# Nanobody variants against a Fis family transcriptional regulator

Target, a Fis family transcriptional regulator from Gammaproteobacteria: MRKTDKKRNNAIRKALTQACESALDSVEGFQWLTHKVNYQNFPDSLVVICVFSTDQHLEDSQALSQLHTLVVGVLKDIDIRLPQPDKQIQWDSEQACEREQGGNWSRRLAGH

Starting nanobody, numbered sequentially along the chain: QVQLVESGGGLVQPGGSLRLSCAASGFTSREFSRHILGWFRQAPGQGLEAVAAIIGTGGSNYYADSVKGRFTISRDNSKNTLYLQMNSLRAEDTAVYYCAAAEGGYLDLDGDDKYWGQGTLVTVSS

Computed backbone of the complex, before any changes:
């Protein structure tokens, strides 16, 4: 990983942590999030996977919109503009992972 | 001011069990309960491997495929302590085990941005 990629990756982690702290307080059902990225295709390859407790939470359009806005906002604050945020911010649930992969997030995250 | 201190490592025969503990200081109970907490390990000459983590506030857990069914992660938020119960130990589980904590809601399996303990050695040898 190049020196500038390490700095950018650290900035992304810090920004997403800020979004998580807000979301844990204000976004119903939010549990955790992570990101995937290939710095050879940045920022198009940046994907943020946001995980909620249940499948029902994934139908709460207001909660999803709140989290989408938080993620876009914290990335914008560090000069990262997602070209396709509706595709690059993805939703999942603990219920779906338990049902489809026995709770194996390592396997499920690989399919994102 | 955050400090993580591991204990419970040692020498054990294959098939045996150990329980690791990680005492956290510098957190309030609320801060501790909101952090992602995990165990990583490093075998001699190998890279760092994520072993297990408590990801969500509702008790969601990650386990590496190599330890699934044998290891159990847990925490006691009233004591600011993280545990790893290791059963059916194998020679390939020999490593230095590290406790880690990351600020809440963000999962980073690479281990770059966490508070770290100094490690406890687990040796599995016949």
């Amino acid at each position: 990983m190049r020196k500038t990629d390490k700095k950018r990756n650290n900035a992304i982690r810090k920004a997403l942590t800020q979004a998580c702290e807000s979301a844990l307080d204000s976004v119903e059902g939010f549990q955790w999030l992570t990101h995937k990225v290939n710095y050879q295709n940045f920022p198009d390859s940046l994907v943020v996977i946001c995980v909620f407790s249940t499948d029902q939470h994934l139908e709460d359009s207001q909660a999803l919109s709140q989290l989408h806005t938080l993620v876009v906002g914290v990335l914008k604050d560090i000069d990262i503009r997602l070209p396709q945020p509706d595709k690059q911010i993805q939703w999942d649930s603990e219920q779906a992972c338990e049902r489809e992969q026995g709770g194996n997030w390592s396997r499920r995250l690989a399919g994102h | 001011q955050v400090q993580l201190v591991e204990s419970g490592g040692g020498l054990v025969q294959p098939g045996g069990s150990l329980r690791l503990s990680c005492a956290a200081s510098g957190f309030t109970s609320r801060e501790f309960s909101r952090h992602i907490l995990g165990w990583f390990r490093q075998a001699p000459g190998q890279g760092l491997e994520a072993v297990a983590a408590i990801i969500g506030t509702g008790g969601s857990n990650y386990y590496a495929d190599s330890v699934k069914g044998r290891f159990t992660i847990s925490r006691d938020n009233s004591k600011n302590t993280l545990y790893l119960q290791m059963n059916s130990l194998r020679a390939e589980d020999t490593a230095v085990y590290y406790c880690a904590a990351a600020e809440g809601g963000y999962l980073d399996l690479d281990g770059d941005d966490k508070y770290w303990g100094q490690g406890t050695l687990v040796t599995v040898s016949s």

All structures and effects on binding were computed, not measured.

## CDR3 and CDR1 at the target's strand and helix

Round 1 made the CDR3 edits Glu103→Phe/Gly105→Arg. Glu103 had sat near the target's like-charged Glu21, and Gly105 had formed a backbone hydrogen bond with target Leu33. Predicted affinity improved, and both edits were carried forward.

Arg105 kept the backbone bond, lay against target Leu24 and Trp32, and hydrogen-bonded to the backbone of target Gln31. Phe103 only grazed target Thr17, while the binder's Arg34 gained contact with Leu24. Added packing and relief of charge repulsion may both have helped, but this round could not separate them.

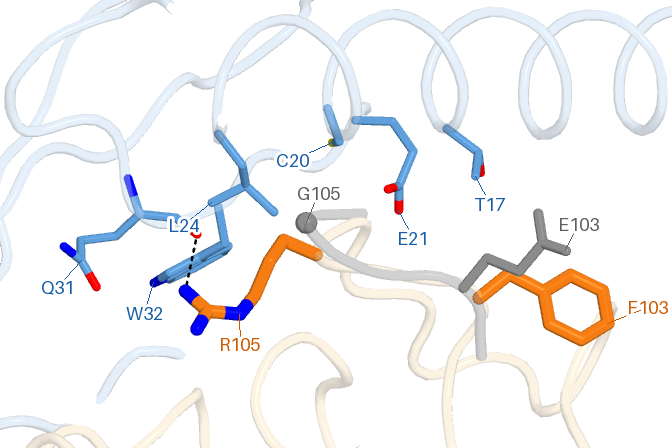
Glu103→Phe/Gly105→Arg, with old side chains in gray, new ones in orange, and target residues including Thr17, Glu21, Leu24 and Trp32 in blue. These views use one predicted model apiece and draw its polar contacts as dashes; some don't hold up in repeat predictions, and the text doesn't count them.

Round 2 tried Leu107→Ile/Asp108→Ile. Leu107 had rested on target Trp32 and made backbone hydrogen bonds with Leu33 and Thr34, while Asp108 had formed a salt bridge with target Arg13. This binder was predicted to fall far short of the best design so far, and it could not be placed reliably on the target. Two β-branched side chains may have disturbed the backbone pairing, or the lost charge may have mattered.

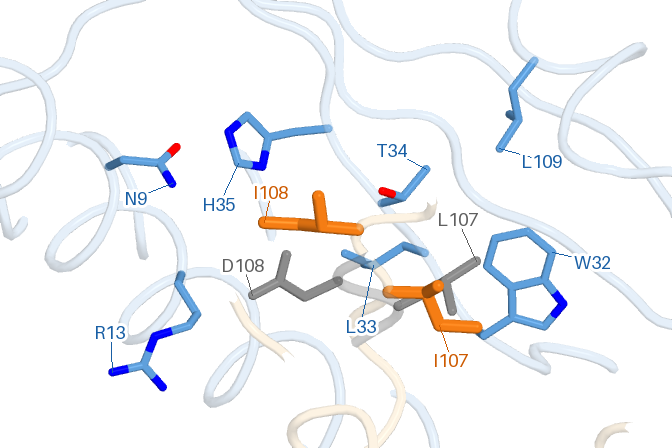
Leu107→Ile/Asp108→Ile near target Arg13, Trp32, Leu33 and Thr34.

Round 3 introduced Tyr106→Trp/Asp108→Glu. Tyr106 had nestled among target Arg13, Leu16, Leu33 and Thr34 and hydrogen-bonded to His35, while Asp108 had paired with Arg13. The change sharply decreased computed affinity and left no dependable model of the complex. Tryptophan may have been too large for the space between the target's helix and strand, although it was not tested alone.

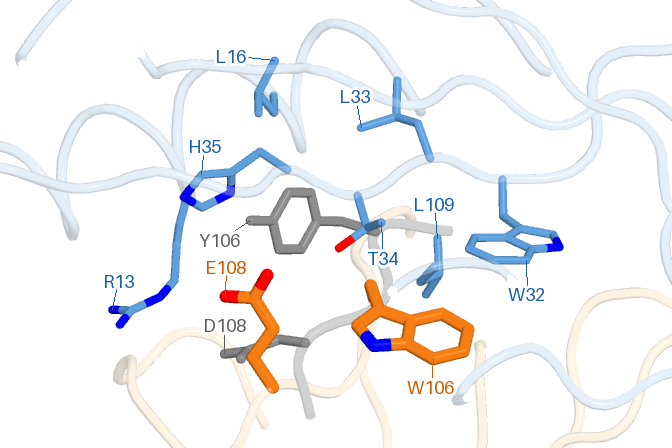
Tyr106→Trp/Asp108→Glu laid onto the earlier design's pose, with target Arg13, Leu16, Leu33 and His35.

Round 4 combined Arg34→Tyr/Leu107→Phe. Arg34, in CDR1, had touched target Leu24 and formed a salt bridge with Asp25, and Leu107 had lain along the target strand at Trp32. Following these edits, the nanobody was predicted to bind much more weakly. Its position was uncertain, so the lost salt bridge and crowding by the new rings both remained possible causes.

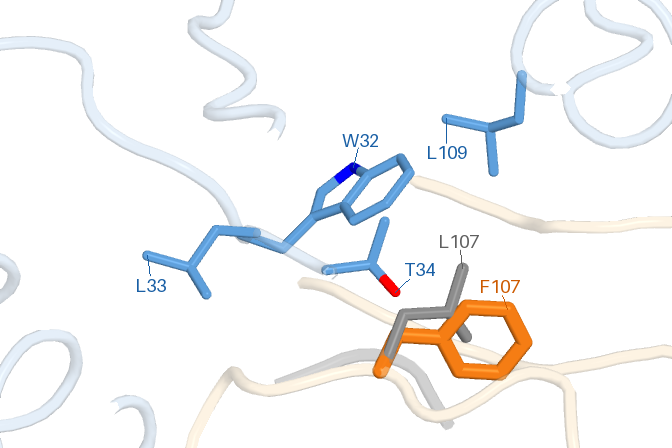
Leu107→Phe beside target Trp32, Leu33 and Thr34.

## The binder's arginines around target Leu24

Round 5 made the single edit Arg105→Asp. The arginine had covered target Leu24 and Trp32 and bonded to the backbone at Gln31 and Leu33. Predicted affinity worsened greatly, and no credible bound arrangement emerged. Aspartate was probably too short to cover that surface, and it would have brought negative charge toward the target's acidic Glu21 and Asp25.

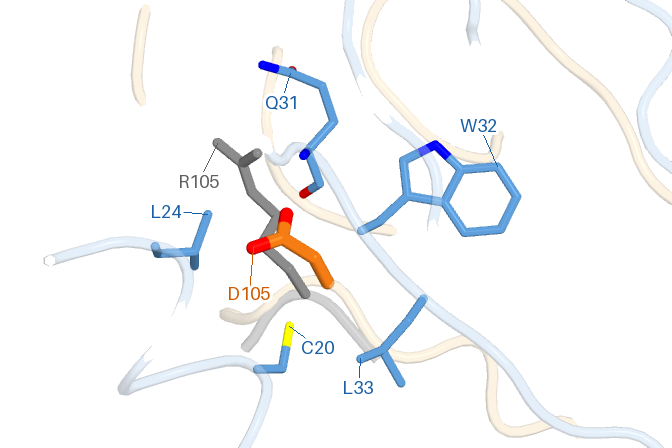
Arg105→Asp with target Cys20, Leu24, Gln31, Trp32 and Leu33.

Round 6 tried Arg105→Gly, removing the same side chain from target Leu24, Gln31 and Trp32. The binder with glycine underperformed the best design so far in the prediction. Only the backbone bond to target Leu33 survived at this position, which suggested that the arginine side chain contributed in its own right. The loss was smaller than with aspartate, consistent with an extra penalty for negative charge.

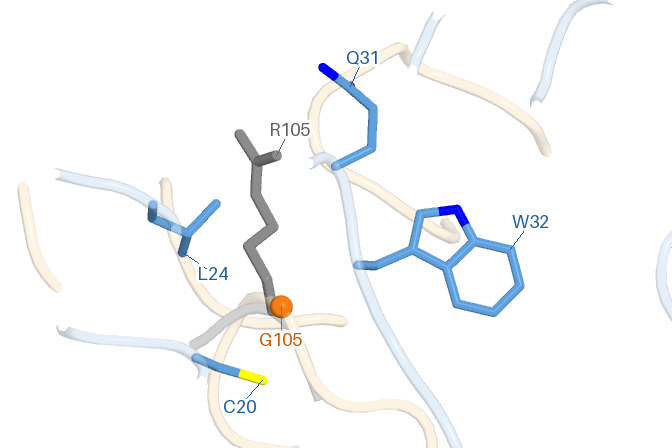
Arg105→Gly with target Cys20, Leu24, Gln31 and Trp32.

Round 7 tested Arg34→Lys at the binder residue that met target Leu24 and Asp25. The edit greatly decreased modelled affinity, and the nanobody had no trustworthy placement. Positive charge alone was apparently not enough. Arginine's longer reach and its ability to donate several hydrogen bonds may have mattered.

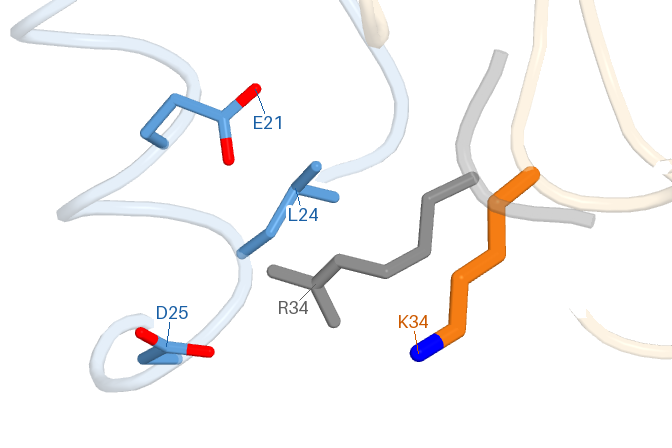
Arg34→Lys facing target Glu21, Leu24 and Asp25.

Round 8 made Arg34→Phe, exchanging the partner of target Asp25 for an uncharged ring. After this edit, binding was expected to be weaker. The nanobody shifted, and Phe34 found no consistent contact with the target, so the lost salt bridge and packing were a likely cost. The contacts did not explain why phenylalanine did less harm than lysine.

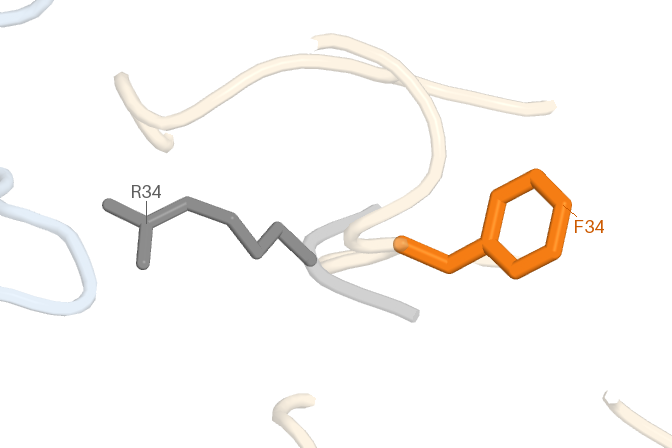
Arg34→Phe, with the old binder laid onto the new pose and no target residue close enough to be drawn.

## Contacts around target Arg13 and Trp32

Round 9 tested Asp108→Glu, lengthening by one carbon the side chain that had formed a salt bridge with target Arg13. Predicted affinity improved greatly, and Glu108 joined Phe103 and Arg105 in the best design so far.

Glu108 hydrogen-bonded to target Asn9 instead, and the nanobody shifted. Binder Arg30 gained a salt bridge with target Asp25, binder Arg34 bonded to the backbone of target Glu21, and binder Ile36 met target Trp32. The binder's Ser60, Tyr62 and Tyr106 lost their contacts with target Glu94, Ser106 and Leu33, respectively. The benefit may have come from this wider reseating as much as from the new bond. The result also pointed to Trp106 as the likely problem in round 3.

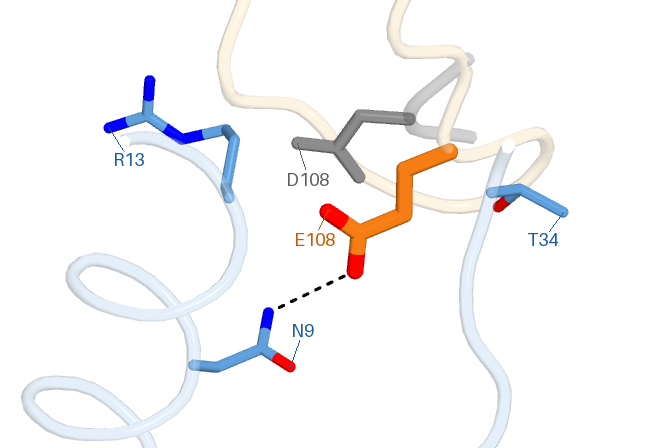
Asp108→Glu with target Asn9, Arg13 and Thr34.

Round 10 paired Ile55→Leu/Leu109→Asp. Ile55, in CDR2, had leaned on target Trp32, and the binder's Leu109 had touched the target's Trp105, Ser106 and Leu109. This variant was predicted to trail the best design so far by a wide margin, with no reliable bound structure. Placing a carboxylate against a largely hydrophobic patch was a plausible cause, though the altered shape at position 55 could have contributed.

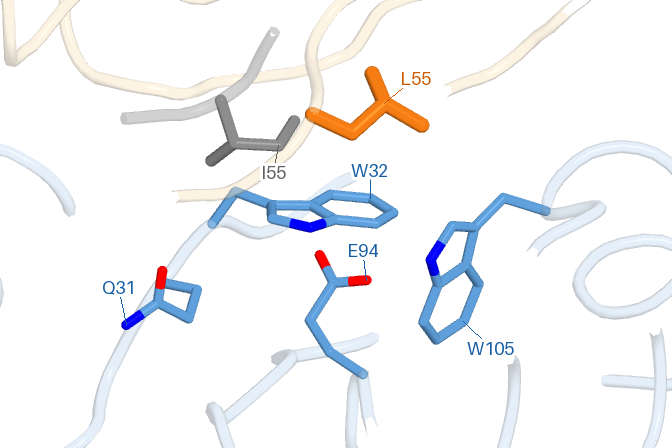
Ile55→Leu among target Gln31, Trp32, Glu94 and Trp105.

Round 11 introduced Tyr106→Asn/Leu107→Arg. By then Tyr106 touched target Arg13, Leu16, Thr17, Thr34 and His35, and Leu107 still lay on target Trp32. The change steeply reduced computed affinity, and the complex could not be modelled with confidence. Making both residues strongly polar probably stripped packing from the middle of the interface.

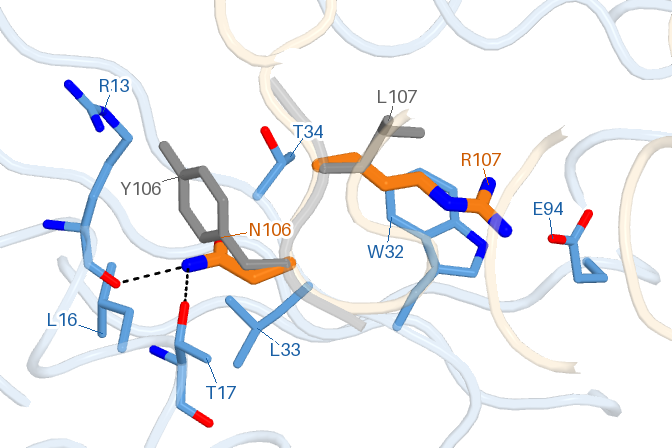
Tyr106→Asn/Leu107→Arg near target Arg13, Leu16, Trp32 and Thr34.

Round 12 made Tyr106→His, changing the ring that sat between the target's helix and strand and hydrogen-bonded to its His35. Following the edit, the nanobody was predicted to bind far more weakly.

His106 kept that bond, added one to the backbone of target Arg13, and touched Leu33 in place of Thr17. Binder Ser60 and Tyr62 regained their earlier contacts. However, binder Arg34 lost its bond to the backbone of target Glu21, and binder Ile36 and Leu109 left target Trp32 and Trp105, respectively. The local contacts did not explain so large a drop, which may have reflected a partial reversal of the round 9 rearrangement.

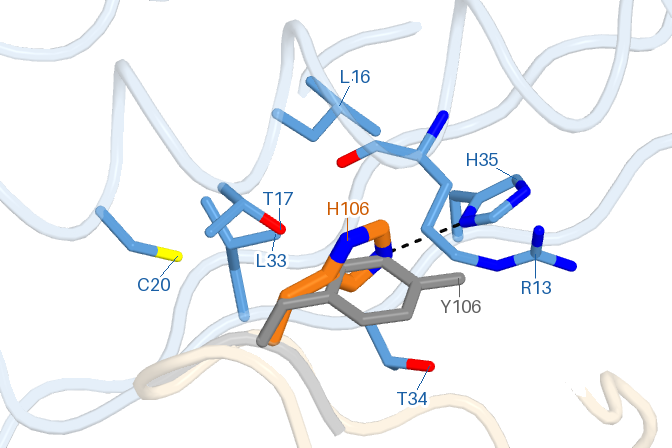
Tyr106→His among target Arg13, Leu16, Thr17, Leu33 and His35.

Round 13 combined Arg34→Phe/Ile55→Gly. Arg34 had been bridging target Glu21 and Asp25 while touching Leu24, and Ile55 had contacted target Trp32. Expected affinity worsened severely, and no convincing placement was found. Phe34 had already been unfavorable in an earlier design, and glycine may have compounded the loss by removing packing against Trp32.

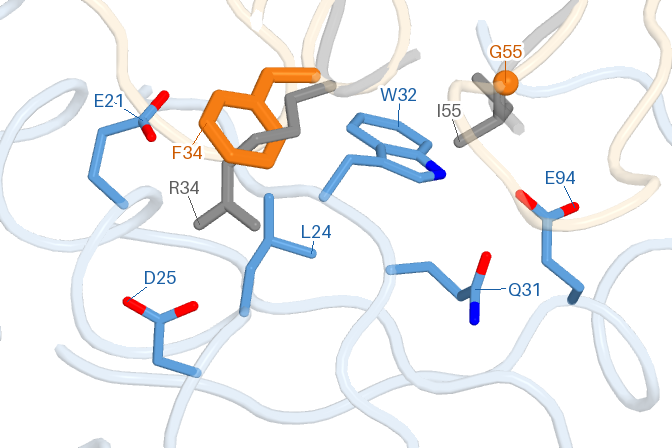
Arg34→Phe/Ile55→Gly laid onto the earlier design's pose, with target Glu21, Leu24, Asp25 and Trp32.

Round 14 tried Ile55→Tyr/Leu107→His, replacing two aliphatic side chains that both touched target Trp32. The resulting binder was computed to perform far below the best design so far, and its binding mode was unresolved. The rigid, more polar rings may have fitted poorly around the tryptophan, but neither edit could be singled out.

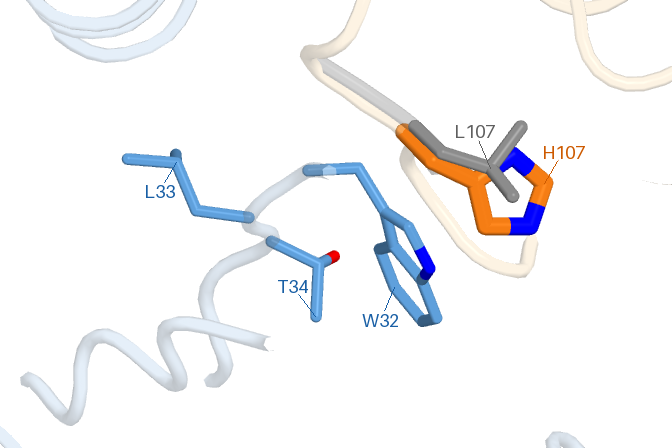
Leu107→His beside target Trp32, Leu33 and Thr34.

## CDR3 between the target's helix and His35

Round 15 tested Tyr106→Leu, replacing the ring that spanned from target Arg13, Leu16 and Thr17 to Thr34 and His35. The edit greatly decreased predicted affinity. Leu106 touched target Arg13, Leu16 and Leu33 but made no bond to His35, and binder Leu109 lost contact with target Trp105 and Ser106. Hydrophobic packing alone seemed insufficient at this site.

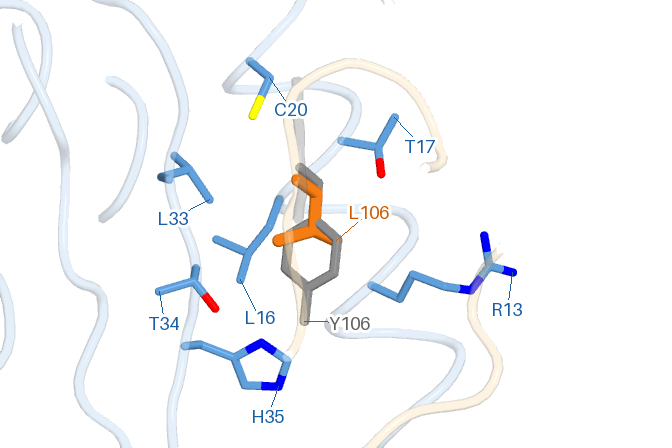
Tyr106→Leu among target Arg13, Leu16, Leu33 and His35.

Round 16 paired Tyr106→His/Asp113→Trp. Tyr106 had occupied the same site beside target His35, and Asp113 had lain against target Arg13 in a salt bridge. With these edits, the nanobody was predicted to bind more strongly, and both were carried forward.

His106 touched target Arg13, Leu16 and Leu33 and hydrogen-bonded to His35, while Trp113 made no lasting target contact. Binder Glu108 gained a salt bridge with Arg13 and packing against His35, and binder Ser60 regained its bond to target Glu94. The contacts lost in round 12 were lost again. Since His106 alone had fared badly, the edit at position 113 made the difference, perhaps by freeing Arg13 to pair with Glu108. Whether it would also have helped alongside Tyr106 was not tested.

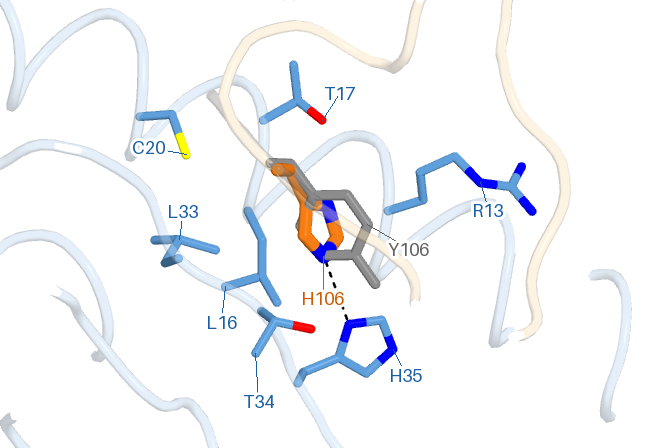
Tyr106→His with target Arg13, Leu16, Leu33, Thr34 and His35.

Round 17 made Phe103→Tyr/Leu107→Pro. Phe103 had rested against target Arg13 and Thr17, and Leu107 had held the target strand from Trp32 to Thr34. Predicted affinity worsened greatly. The nanobody adopted a different pose, with Tyr103 against target Glu21 and Leu24 and Pro107 lacking any stable partner. Proline has no backbone NH to donate and probably broke the strand pairing, although the tyrosine's effect was not isolated.

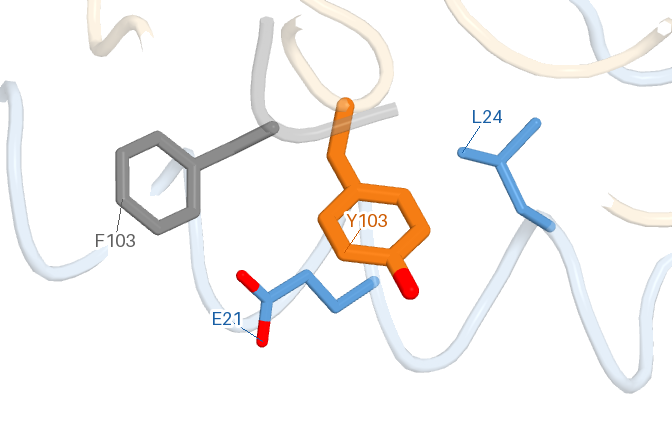
Phe103→Tyr with target Glu21 and Leu24, the old binder laid onto the new pose.

## The whole interface

The best design overall came from round 16: QVQLVESGGGLVQPGGSLRLSCAASGFTSREFSRHILGWFRQAPGQGLEAVAAIIGTGGSNYYADSVKGRFTISRDNSKNTLYLQMNSLRAEDTAVYYCAAAFGRHLELDGDWKYWGQGTLVTVSS

It carried Glu103→Phe/Gly105→Arg/Tyr106→His/Asp108→Glu/Asp113→Trp. It was predicted to bind far better than the starting nanobody, and its interface was modelled with moderate confidence.

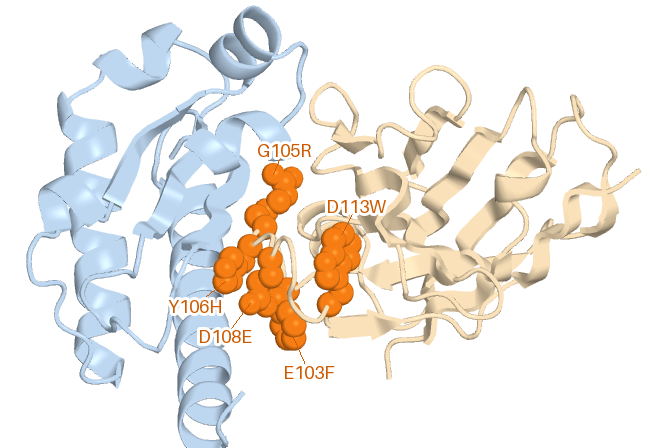
The final complex, with the target in pale blue, the binder in pale orange, and side chains that differ from the start as orange spheres.

The predictions favored a CDR3 paired with the target strand at Leu33 and Thr34 through the backbone of binder positions 105 and 107. Arginine at 105 added packing on target Cys20, Leu24 and Trp32. Binder Leu107 and Ile55 also lay against Trp32, and every variant that replaced either fared much worse, though each carried a second edit.

Along the target helix, the predictions favored complementary charge: binder Arg30 and Arg34 at the acidic patch of Glu21 and Asp25, uncharged Phe103 in place of a glutamate (a change made together with Arg105), and glutamate over aspartate at 108, near target Asn9 and Arg13. Position 106 suited a single aromatic ring able to hydrogen-bond to target His35, either tyrosine or, when accompanied by Asp113→Trp, histidine.

They disfavored aspartate or glycine at 105, lysine or phenylalanine at 34, and leucine or probably tryptophan at 106. On the weaker evidence of paired edits, they also argued against proline at 107 and aspartate at 109.